# Reshaping a minibinder against an Ilumatobacter monooxygenase

The target is an antibiotic biosynthesis monooxygenase from Ilumatobacter sp.

Target sequence: MSKISLIAKITAADGKSTDLRDALGRLVAAADEEDGLEVYSAHAANDEPGTFYFFELYRDGDALSTHGQSEAMKAAMAAVGECLGGAPELTMMTPVVAKGLDL

Starting minibinder, 78 residues: MKKFKSKEEKYDYGIKLMREIIEEHAKEKGYDLEDAADLISQLLFYMGMYIAGPAKDEEDIKEAAKDALEVLDNFFNQ

This is the structural model for those sequences.
């Protein structure tokens, strides 16, 4: 079973960048319960204020489909939703090579 | 134009609408939904944040669904 990687672009509504950053922190903290979600990290776009990119690495498709089911995750998702300026943009990928990731 | 009585009603309607759009597209394209089931769940997870939050109406949800369809097409067409 090959691993799956994903990038999610998430952009804050005007004036909500700090609130979004905080909500993304809650999202990452809630992910500790998801064993098959091996990497879950948010990165601020330096040249695009209020925009964040999530990098995600899933062990397999089961981990991908199970993502977001805990109560803590649902609460964090709601907090993120209150800060969004638009729909998240997703890019699904297959890992090829890495330093620092267990492929 | 549909007016939602609550955020919960908007979320329930929007998720159902988006799932129907995705599944109908997959059927039309001949995509095996079982092969894409995990992807569709992930798409709805992220789109659920938008639907519960800034999406104002059905038109916003349908527009966001176009992005989800593109992700699905890329999955099957590499």
């Amino acid at each position: 079973m090959s691993k799956i990687s994903l990038i999610a672009k998430i952009t804050a509504a005007d004036g909500k960048s700090t609130d979004l950053r905080d909500a993304l922190g809650r999202l990452v903290a809630a992910a500790d319960e998801e064993d098959g979600l091996e990497v879950y990290s948010a990165h601020a776009a330096n040249d695009e204020p209020g925009t964040f990119y999530f990098f995600e690495l899933y062990r397999d498709g089961d981990a991908l489909s199970t993502h977001g089911q805990s109560e803590a995750m649902k609460a964090a998702m709601a907090a993120v939703g209150e800060c969004l300026g638009g729909a998240p943009e997703l890019t699904m990928m297959t890992p090829v090579v890495a330093k620092g990731l267990d492929l | 134009m549909k007016k939602f009585k609550s955020k919960e009603e908007k979320y329930d309607y929007g998720i159902k609408l988006m799932r129907e759009i995705i599944e109908e597209h997959a059927k039309e394209k001949g995509y095996d939904l079982e092969d894409a089931a995990d992807l569709i769940s992930q798409l709805l997870f992220y789109m659920g944040m938008y639907i519960a939050g800034p999406a104002k109406d059905e038109e916003d949800i349908k527009e966001a669904a176009k992005d989800a369809l593109e992700v699905l097409d890329n999955f099957f067409n590499q």

Every structure and binding change described here is a computed prediction, not a measurement.

## 1. Positions 39 and 50

The first variant makes two swaps in the binder's second helix, leucine 39 to methionine and tyrosine 50 to phenylalanine, and the pair is predicted to be neutral. Met39 rests against the target's Met92 as leucine does, and Phe50 keeps the tyrosine's place on target residues Gly86 and Ala87. Phenylalanine is tyrosine without the hydroxyl, so that group seems to add little on this loop. The starting design remains the template, meaning the best design so far, on which each new variant is built and against which it is judged.

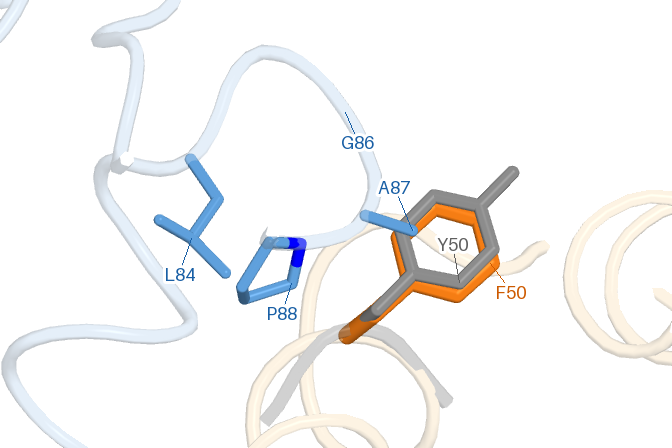
Tyrosine 50 to phenylalanine, with the old side chain in gray, the new one in orange and target residues Leu84, Gly86, Ala87 and Pro88 in blue. These views use one predicted model apiece and draw its polar contacts as dashes; only those that persist from model to model count as bonds in the text.

## 2. Position 53

Swapping glycine 53 to glutamate, in the loop after the binder's second helix, makes predicted binding weaker. Gly53 only grazes the target's Gly81, and the variant cannot be placed reliably, so there are no new contacts to explain the loss. A charged side chain may crowd this spot, or the loop may need glycine's flexibility. The template keeps Gly53.

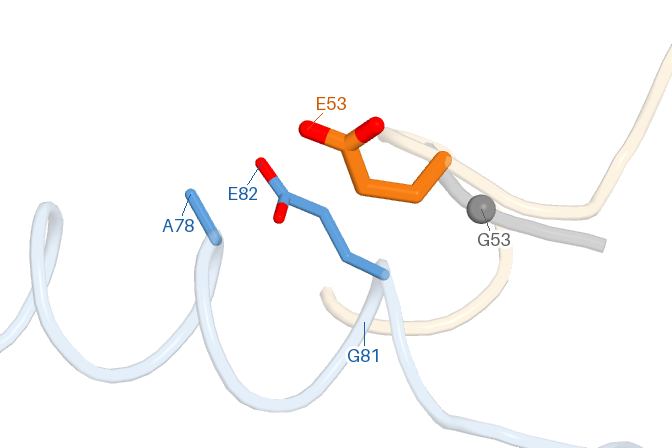
Glycine 53 to glutamate, beside target residues Ala78, Gly81 and Glu82.

## 3. Position 50

Tyrosine 50 to leucine is predicted to be tolerated. The leucine still touches the target's Ala87 but trades Gly86 for Leu84. Other contacts shuffle too: the binder's Ala52 reaches target Ala78, for example, while its Ser41 leaves target Ser65. A medium-sized hydrophobic side chain can apparently stand in for the aromatic ring, but with no clear gain the template stays as it is.

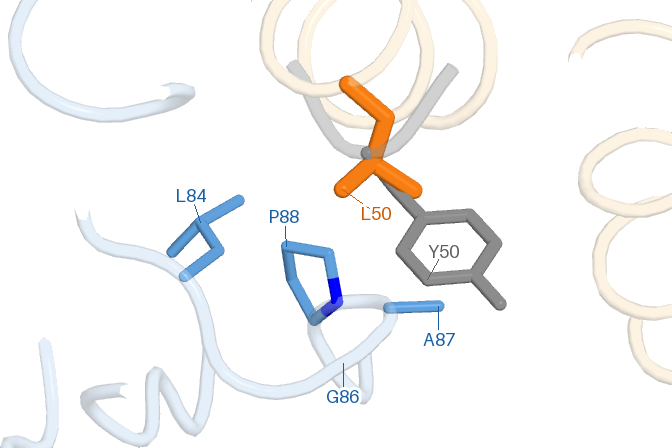
Tyrosine 50 to leucine, with the target's Leu84, Gly86, Ala87 and Pro88.

## 4. Positions 46 and 50

This variant combines tyrosine 46 to serine with tyrosine 50 to aspartate, and computed binding goes down sharply. In the template, Tyr46 extends from the second helix to the target's Ala8, Pro88 and Leu90 and forms a hydrogen bond with its Glu56. Serine is probably too short to fill that space, while aspartate brings a charge to the loop that Tyr50 covers. The variant has no dependable bound structure, and the loss cannot be divided between the swaps. Both are dropped.

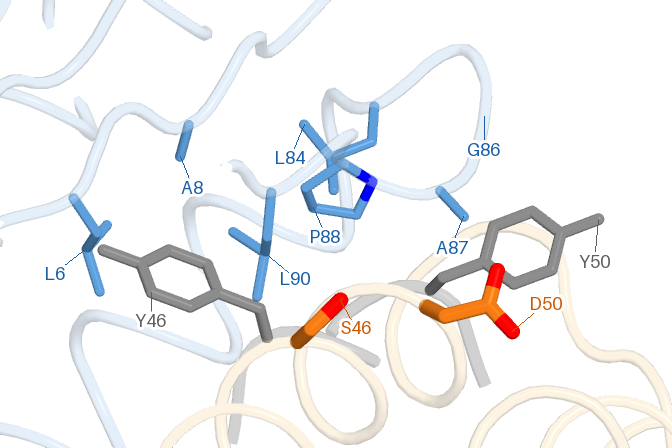
Tyrosine 46 to serine and tyrosine 50 to aspartate, among target residues including Ala8, Gly86, Ala87, Pro88 and Leu90.

## 5. Positions 45 and 49

Together, phenylalanine 45 to glutamate and methionine 49 to tyrosine are predicted to be damaging. The original residues lie a turn apart on the second helix, where Phe45 meets the target's His67, Gly68, Met73 and Met77, and Met49 meets its Leu27, Met77 and Val80. This largely greasy surface is likely a poor home for a carboxylate, and a rigid tyrosine may not fit where a flexible methionine does. Either could be responsible, since the variant's placement is too uncertain to inspect. The template is unchanged.

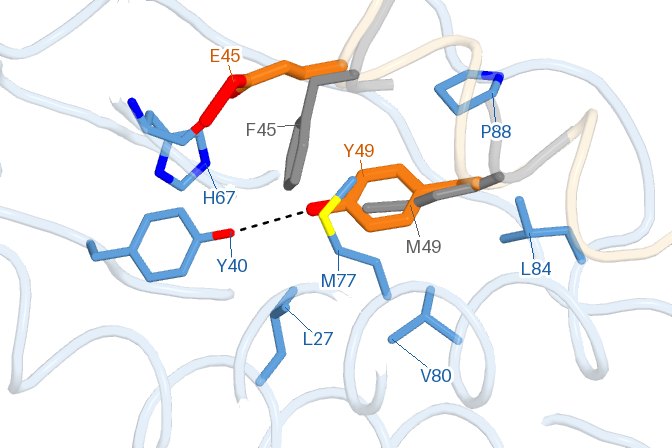
Phenylalanine 45 to glutamate and methionine 49 to tyrosine, near target residues including Leu27, His67, Met77 and Val80.

## 6. Positions 46 and 49

With tyrosine 46 to methionine and methionine 49 to glutamine, predicted binding is weaker. No trustworthy arrangement of the complex emerges, leaving only chemistry to go on. Methionine cannot reproduce the tyrosine's hydrogen bond to target Glu56, and glutamine offers a polar amide to the target's hydrophobic Leu27, Met77 and Val80. One or both mismatches may matter, and neither swap is kept.

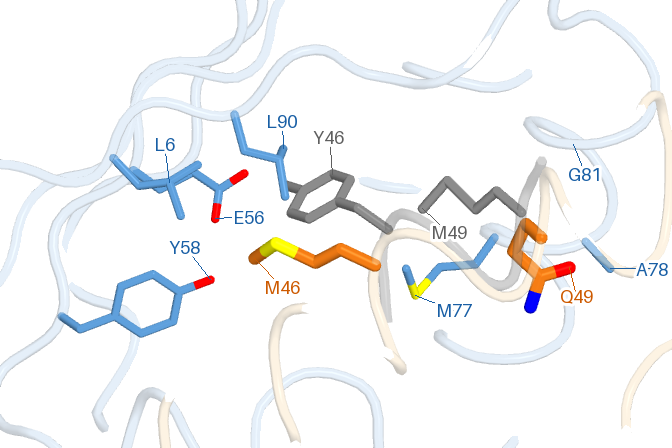
Tyrosine 46 to methionine and methionine 49 to glutamine, with target residues including Glu56, Tyr58, Met77 and Leu90.

## 7. Position 50

On its own, tyrosine 50 to alanine is predicted to be deleterious. The variant's contacts cannot be assigned with confidence, but a methyl group could hardly cover target Gly86 and Ala87 as a ring does. Given that phenylalanine and leucine are tolerated, this position seems to need some nonpolar bulk. Tyr50 stays.

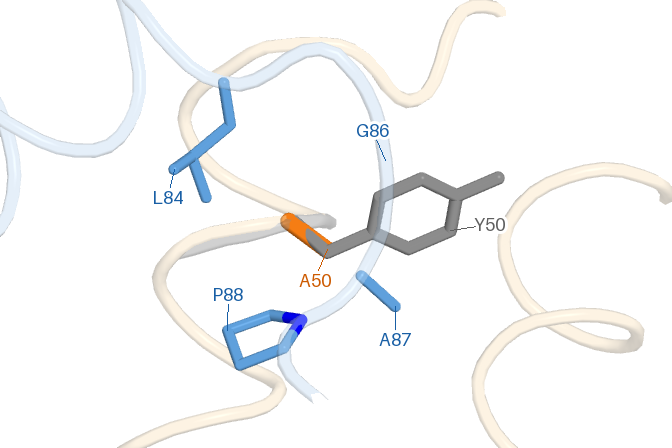
Tyrosine 50 to alanine, next to target residues Leu84, Gly86, Ala87 and Pro88.

## 8. Position 52

Changing alanine 52 to tryptophan, at the end of the second helix, is predicted to be beneficial. The alanine has no consistent contact with the target, whereas Trp52 lies against target Ala78 and forms a hydrogen bond with target Glu82. An indole offers both a broad nonpolar face and an NH donor, which plausibly suits a helix surface with a small hydrophobic residue near an acid. This variant becomes the template.

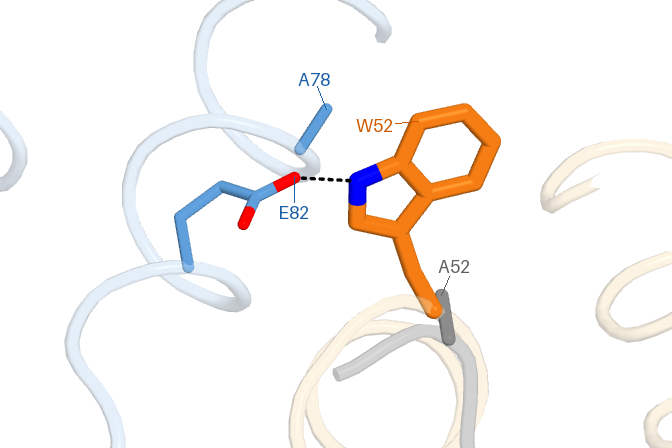
Alanine 52 to tryptophan, with the target's Ala78 and Glu82.

## 9. Position 50

Swapping tyrosine 50 to tryptophan sends computed binding down. Trp50 touches the same target residues, Gly86 and Ala87, and the binder's Tyr46 even picks up a contact with target Ile10, so the contacts do not account for the loss. Perhaps the position has a preferred size range, with alanine below it and tryptophan above. The template keeps Tyr50 alongside Trp52.

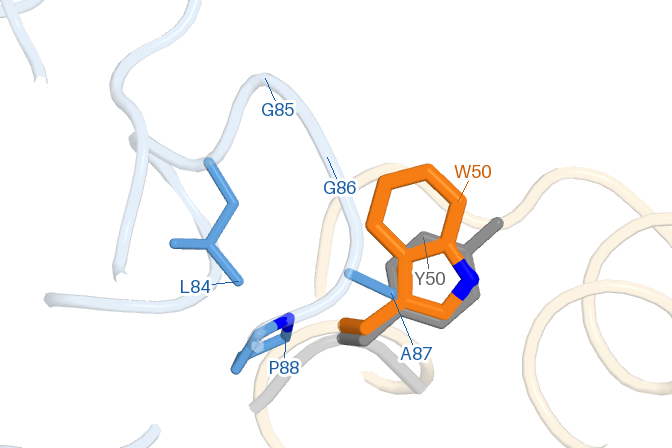
Tyrosine 50 to tryptophan, along the target's stretch from Leu84 to Pro88.

## 10. Positions 46 and 52

Pairing tyrosine 46 to serine with tryptophan 52 to methionine is predicted to be damaging. Ser46 retains target Leu90 but loses Ala8, Pro88 and the hydrogen bond to Glu56. Met52 touches the target's Met77 and Ala78 but gives up the hydrogen bond to Glu82. Nearby, the binder's Gln42 loses its hydrogen bond to target Tyr58, and its Met49 parts from target Leu27. Each swap removes a ring that both packs and hydrogen bonds, so either could contribute. Neither is carried forward.

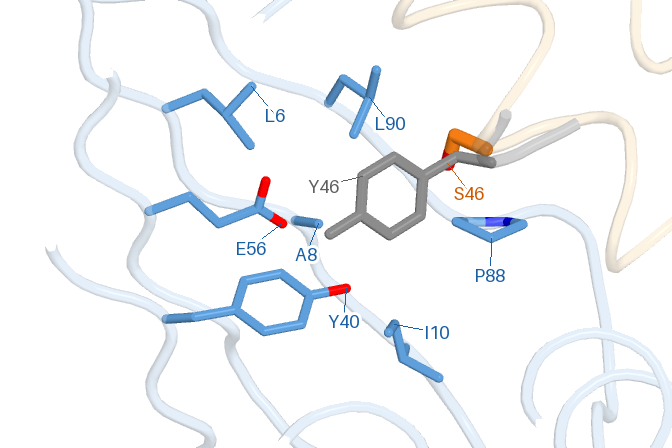
Tyrosine 46 to serine, among target residues including Ala8, Tyr40, Glu56, Pro88 and Leu90.

## 11. Positions 42 and 71

Here the swaps are glutamine 42 to arginine, in the second helix, and valine 71 to isoleucine, in the third. Predicted binding is much stronger.

Gln42 touches the target's Leu6 and Leu64 and hydrogen bonds to its Glu56 and Tyr58. Arg42 gives up Leu6 and Glu56 but keeps the bond to Tyr58 and forms a salt bridge with target Glu34. It also lies along the target's Tyr58, Leu64 and Thr66 and hydrogen bonds to the Leu64 backbone. Arginine's long stem and positive tip seem well matched to a site that mixes nonpolar surface with an acid and other acceptors. Alongside it, the binder's Ser41 gains a hydrogen bond to the backbone of target Thr66, while its Asp38 loses one to target Ser65.

Meanwhile Ile71, one carbon larger than valine, settles onto target Leu90, which Val71 only brushes. The changes around Arg42 are more extensive, but this variant alone cannot apportion the credit. Both swaps join Trp52 in the new template.

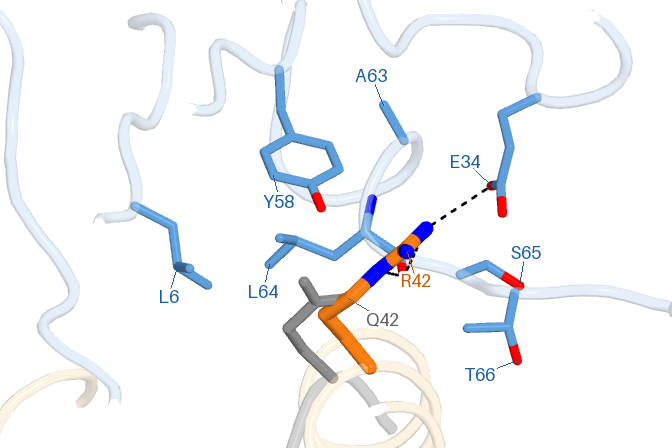
Glutamine 42 to arginine, with target residues including Glu34, Tyr58, Leu64 and Thr66.

## 12. Positions 45 and 53

Phenylalanine 45 to tyrosine plus glycine 53 to alanine is predicted to be highly deleterious. Tyr45 stays on the target's Met73 and Met77, exchanges Thr66 for His67 and Gly68, and gains a hydrogen bond to target Tyr40. Ala53 touches target Gly81 and Glu82, while the binder's Asp38 loses contact with target Asp62 and Ser65.

These contacts do not readily explain so large a drop. Burying a hydroxyl may cost more than its hydrogen bond repays, or the loop may need glycine, as the glutamate swap at position 53 also suggests. The template keeps Phe45 and Gly53.

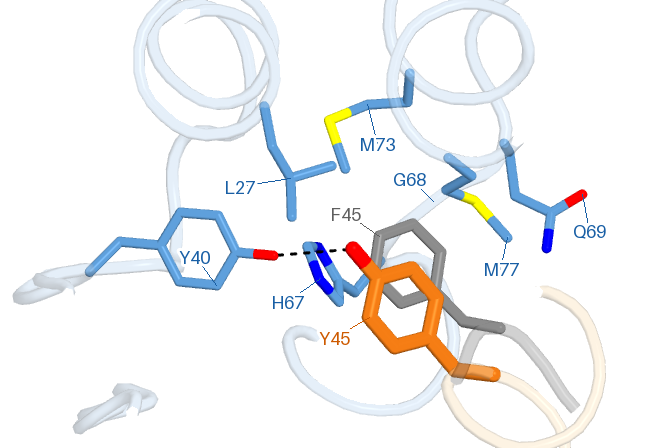
Phenylalanine 45 to tyrosine, near target residues including Tyr40, His67, Gly68, Met73 and Met77.

## 13. Position 47

Methionine 47 to glutamine leaves computed binding about level. Although it neighbors Tyr46 on the second helix, Met47 only skims the target's Pro88, and Gln47 is just as loosely associated with target Ala87 and Pro88. A position on the fringe can evidently accept a polar side chain. The template retains methionine.

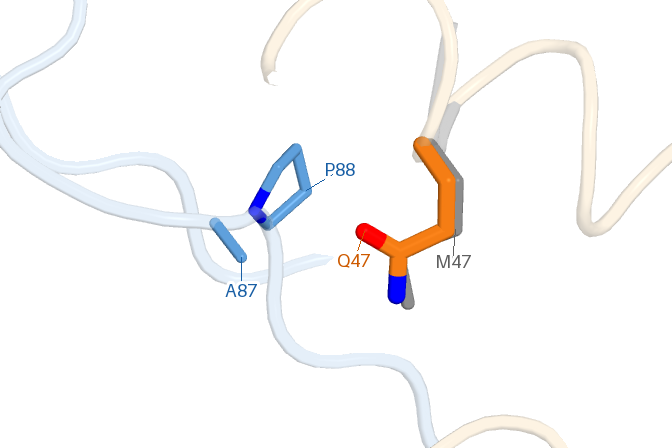
Methionine 47 to glutamine, beside the target's Ala87 and Pro88.

## 14. Position 42

With arginine 42 to serine, predicted binding is far weaker. Ser42 touches only target Leu64, losing the salt bridge to Glu34 and the hydrogen bonds to Tyr58 and the Leu64 backbone. The binder's Ser41 also loses its bond to the backbone of target Thr66. This lone swap shows how heavily the modelled interface depends on Arg42, although it does not reveal what Ile71 adds. Arginine stays.

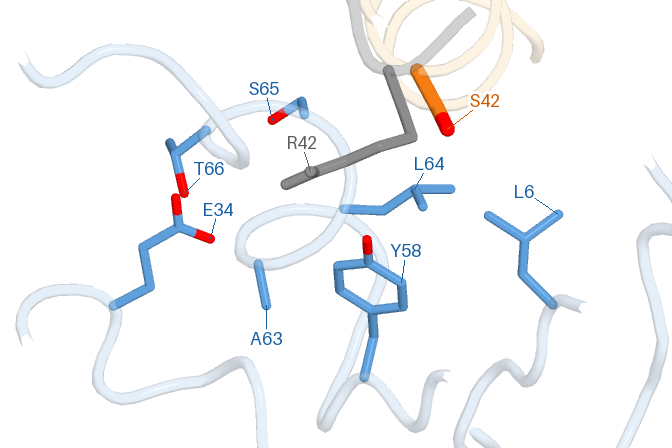
Arginine 42 to serine, among target residues including Glu34, Tyr58, Leu64 and Thr66.

## 15. Positions 45 and 50

When phenylalanine 45 to glutamate is combined with tyrosine 50 to histidine, computed binding goes down steeply. Glu45 sits against the target's Met73 and Met77, which cannot offset its charge, and the smaller His50 keeps target Ala87 but loses Gly86. The binder also shifts on the target, bringing its Asp38 and Leu39 against target Tyr58. Both variants containing Glu45 fare poorly, which casts suspicion on an acid here, though neither tests it alone. The swaps are discarded.

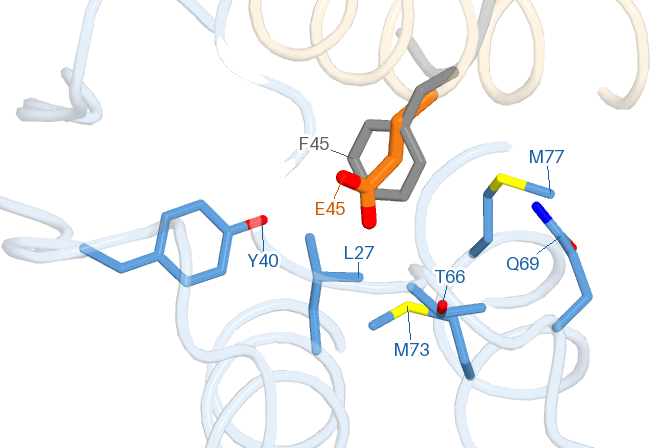
Phenylalanine 45 to glutamate, with target residues including Thr66, Met73 and Met77.

## 16. Position 38

Aspartate 38 to leucine, in the second helix, is predicted to be neutral. Asp38 lies close to the target's Asp62, and leucine removes that pairing of like charges while touching target Gly61, Asp62 and Ser65. The binder's Ser41 gains a hydrogen bond to target Thr66, but its Leu39 slips off target Leu64 and its Arg42 off Thr66. The gains and losses may cancel, or the repulsion may be mild to begin with. The template keeps Asp38.

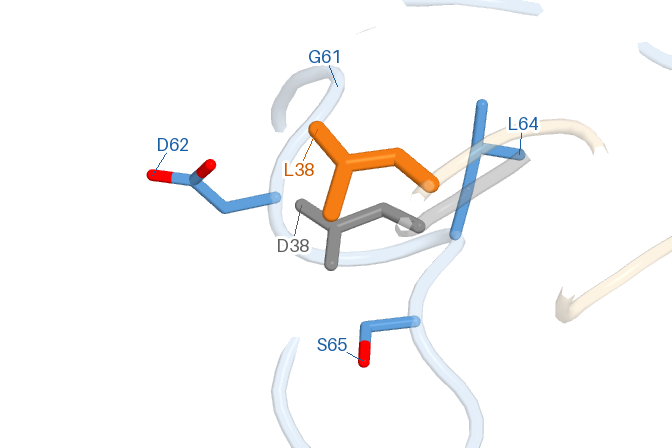
Aspartate 38 to leucine, next to target residues Gly61, Asp62, Leu64 and Ser65.

## What this target wants from a binder

The best design is variant 11, which carries glutamine 42 to arginine, alanine 52 to tryptophan and valine 71 to isoleucine. Its predicted binding is far stronger than that of the starting design, and its interface is modelled with confidence.

Final sequence: MKKFKSKEEKYDYGIKLMREIIEEHAKEKGYDLEDAADLISRLLFYMGMYIWGPAKDEEDIKEAAKDALEILDNFFNQ

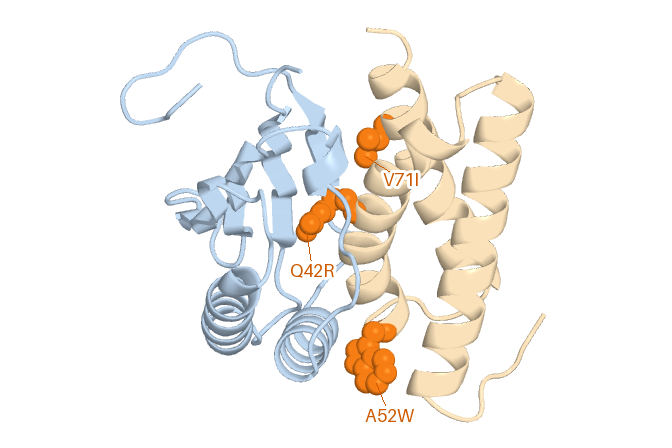
The whole final complex, with the target in pale blue, the binder in pale orange and the changed side chains Arg42, Trp52 and Ile71 as orange spheres.

The predictions favor an interface carried by the binder's second helix, with a hydrophobic middle and polar anchors on either side. On one side, position 42 favors arginine, long enough to reach the target's Glu34 while bonding to its Tyr58 and Leu64 backbone. On the other, tryptophan at 52 covers target Ala78 and Gly81 and donates a hydrogen bond to Glu82.

Between them, the binder's nonpolar Phe45 and Met49 cover the patch around target Met77, and its Tyr46 combines ring packing with hydrogen bonds to target Tyr40 and Glu56. From the third helix, Ile71 adds hydrophobic contact with target Leu90. The evidence for these four positions comes only from paired swaps. Position 50 does best with a moderately large, mostly nonpolar side chain such as tyrosine, phenylalanine or leucine, while positions 38, 39 and 47 tolerate the alternatives tried.

The predictions argue against shortening the binder's residue 42 to serine, putting alanine or tryptophan at 50, or putting glutamate at 53, where glycine looks safest. More tentatively, they discourage removing the ring at 46 and adding charged or polar groups at 45 and 49, even when a new hydrogen bond appears.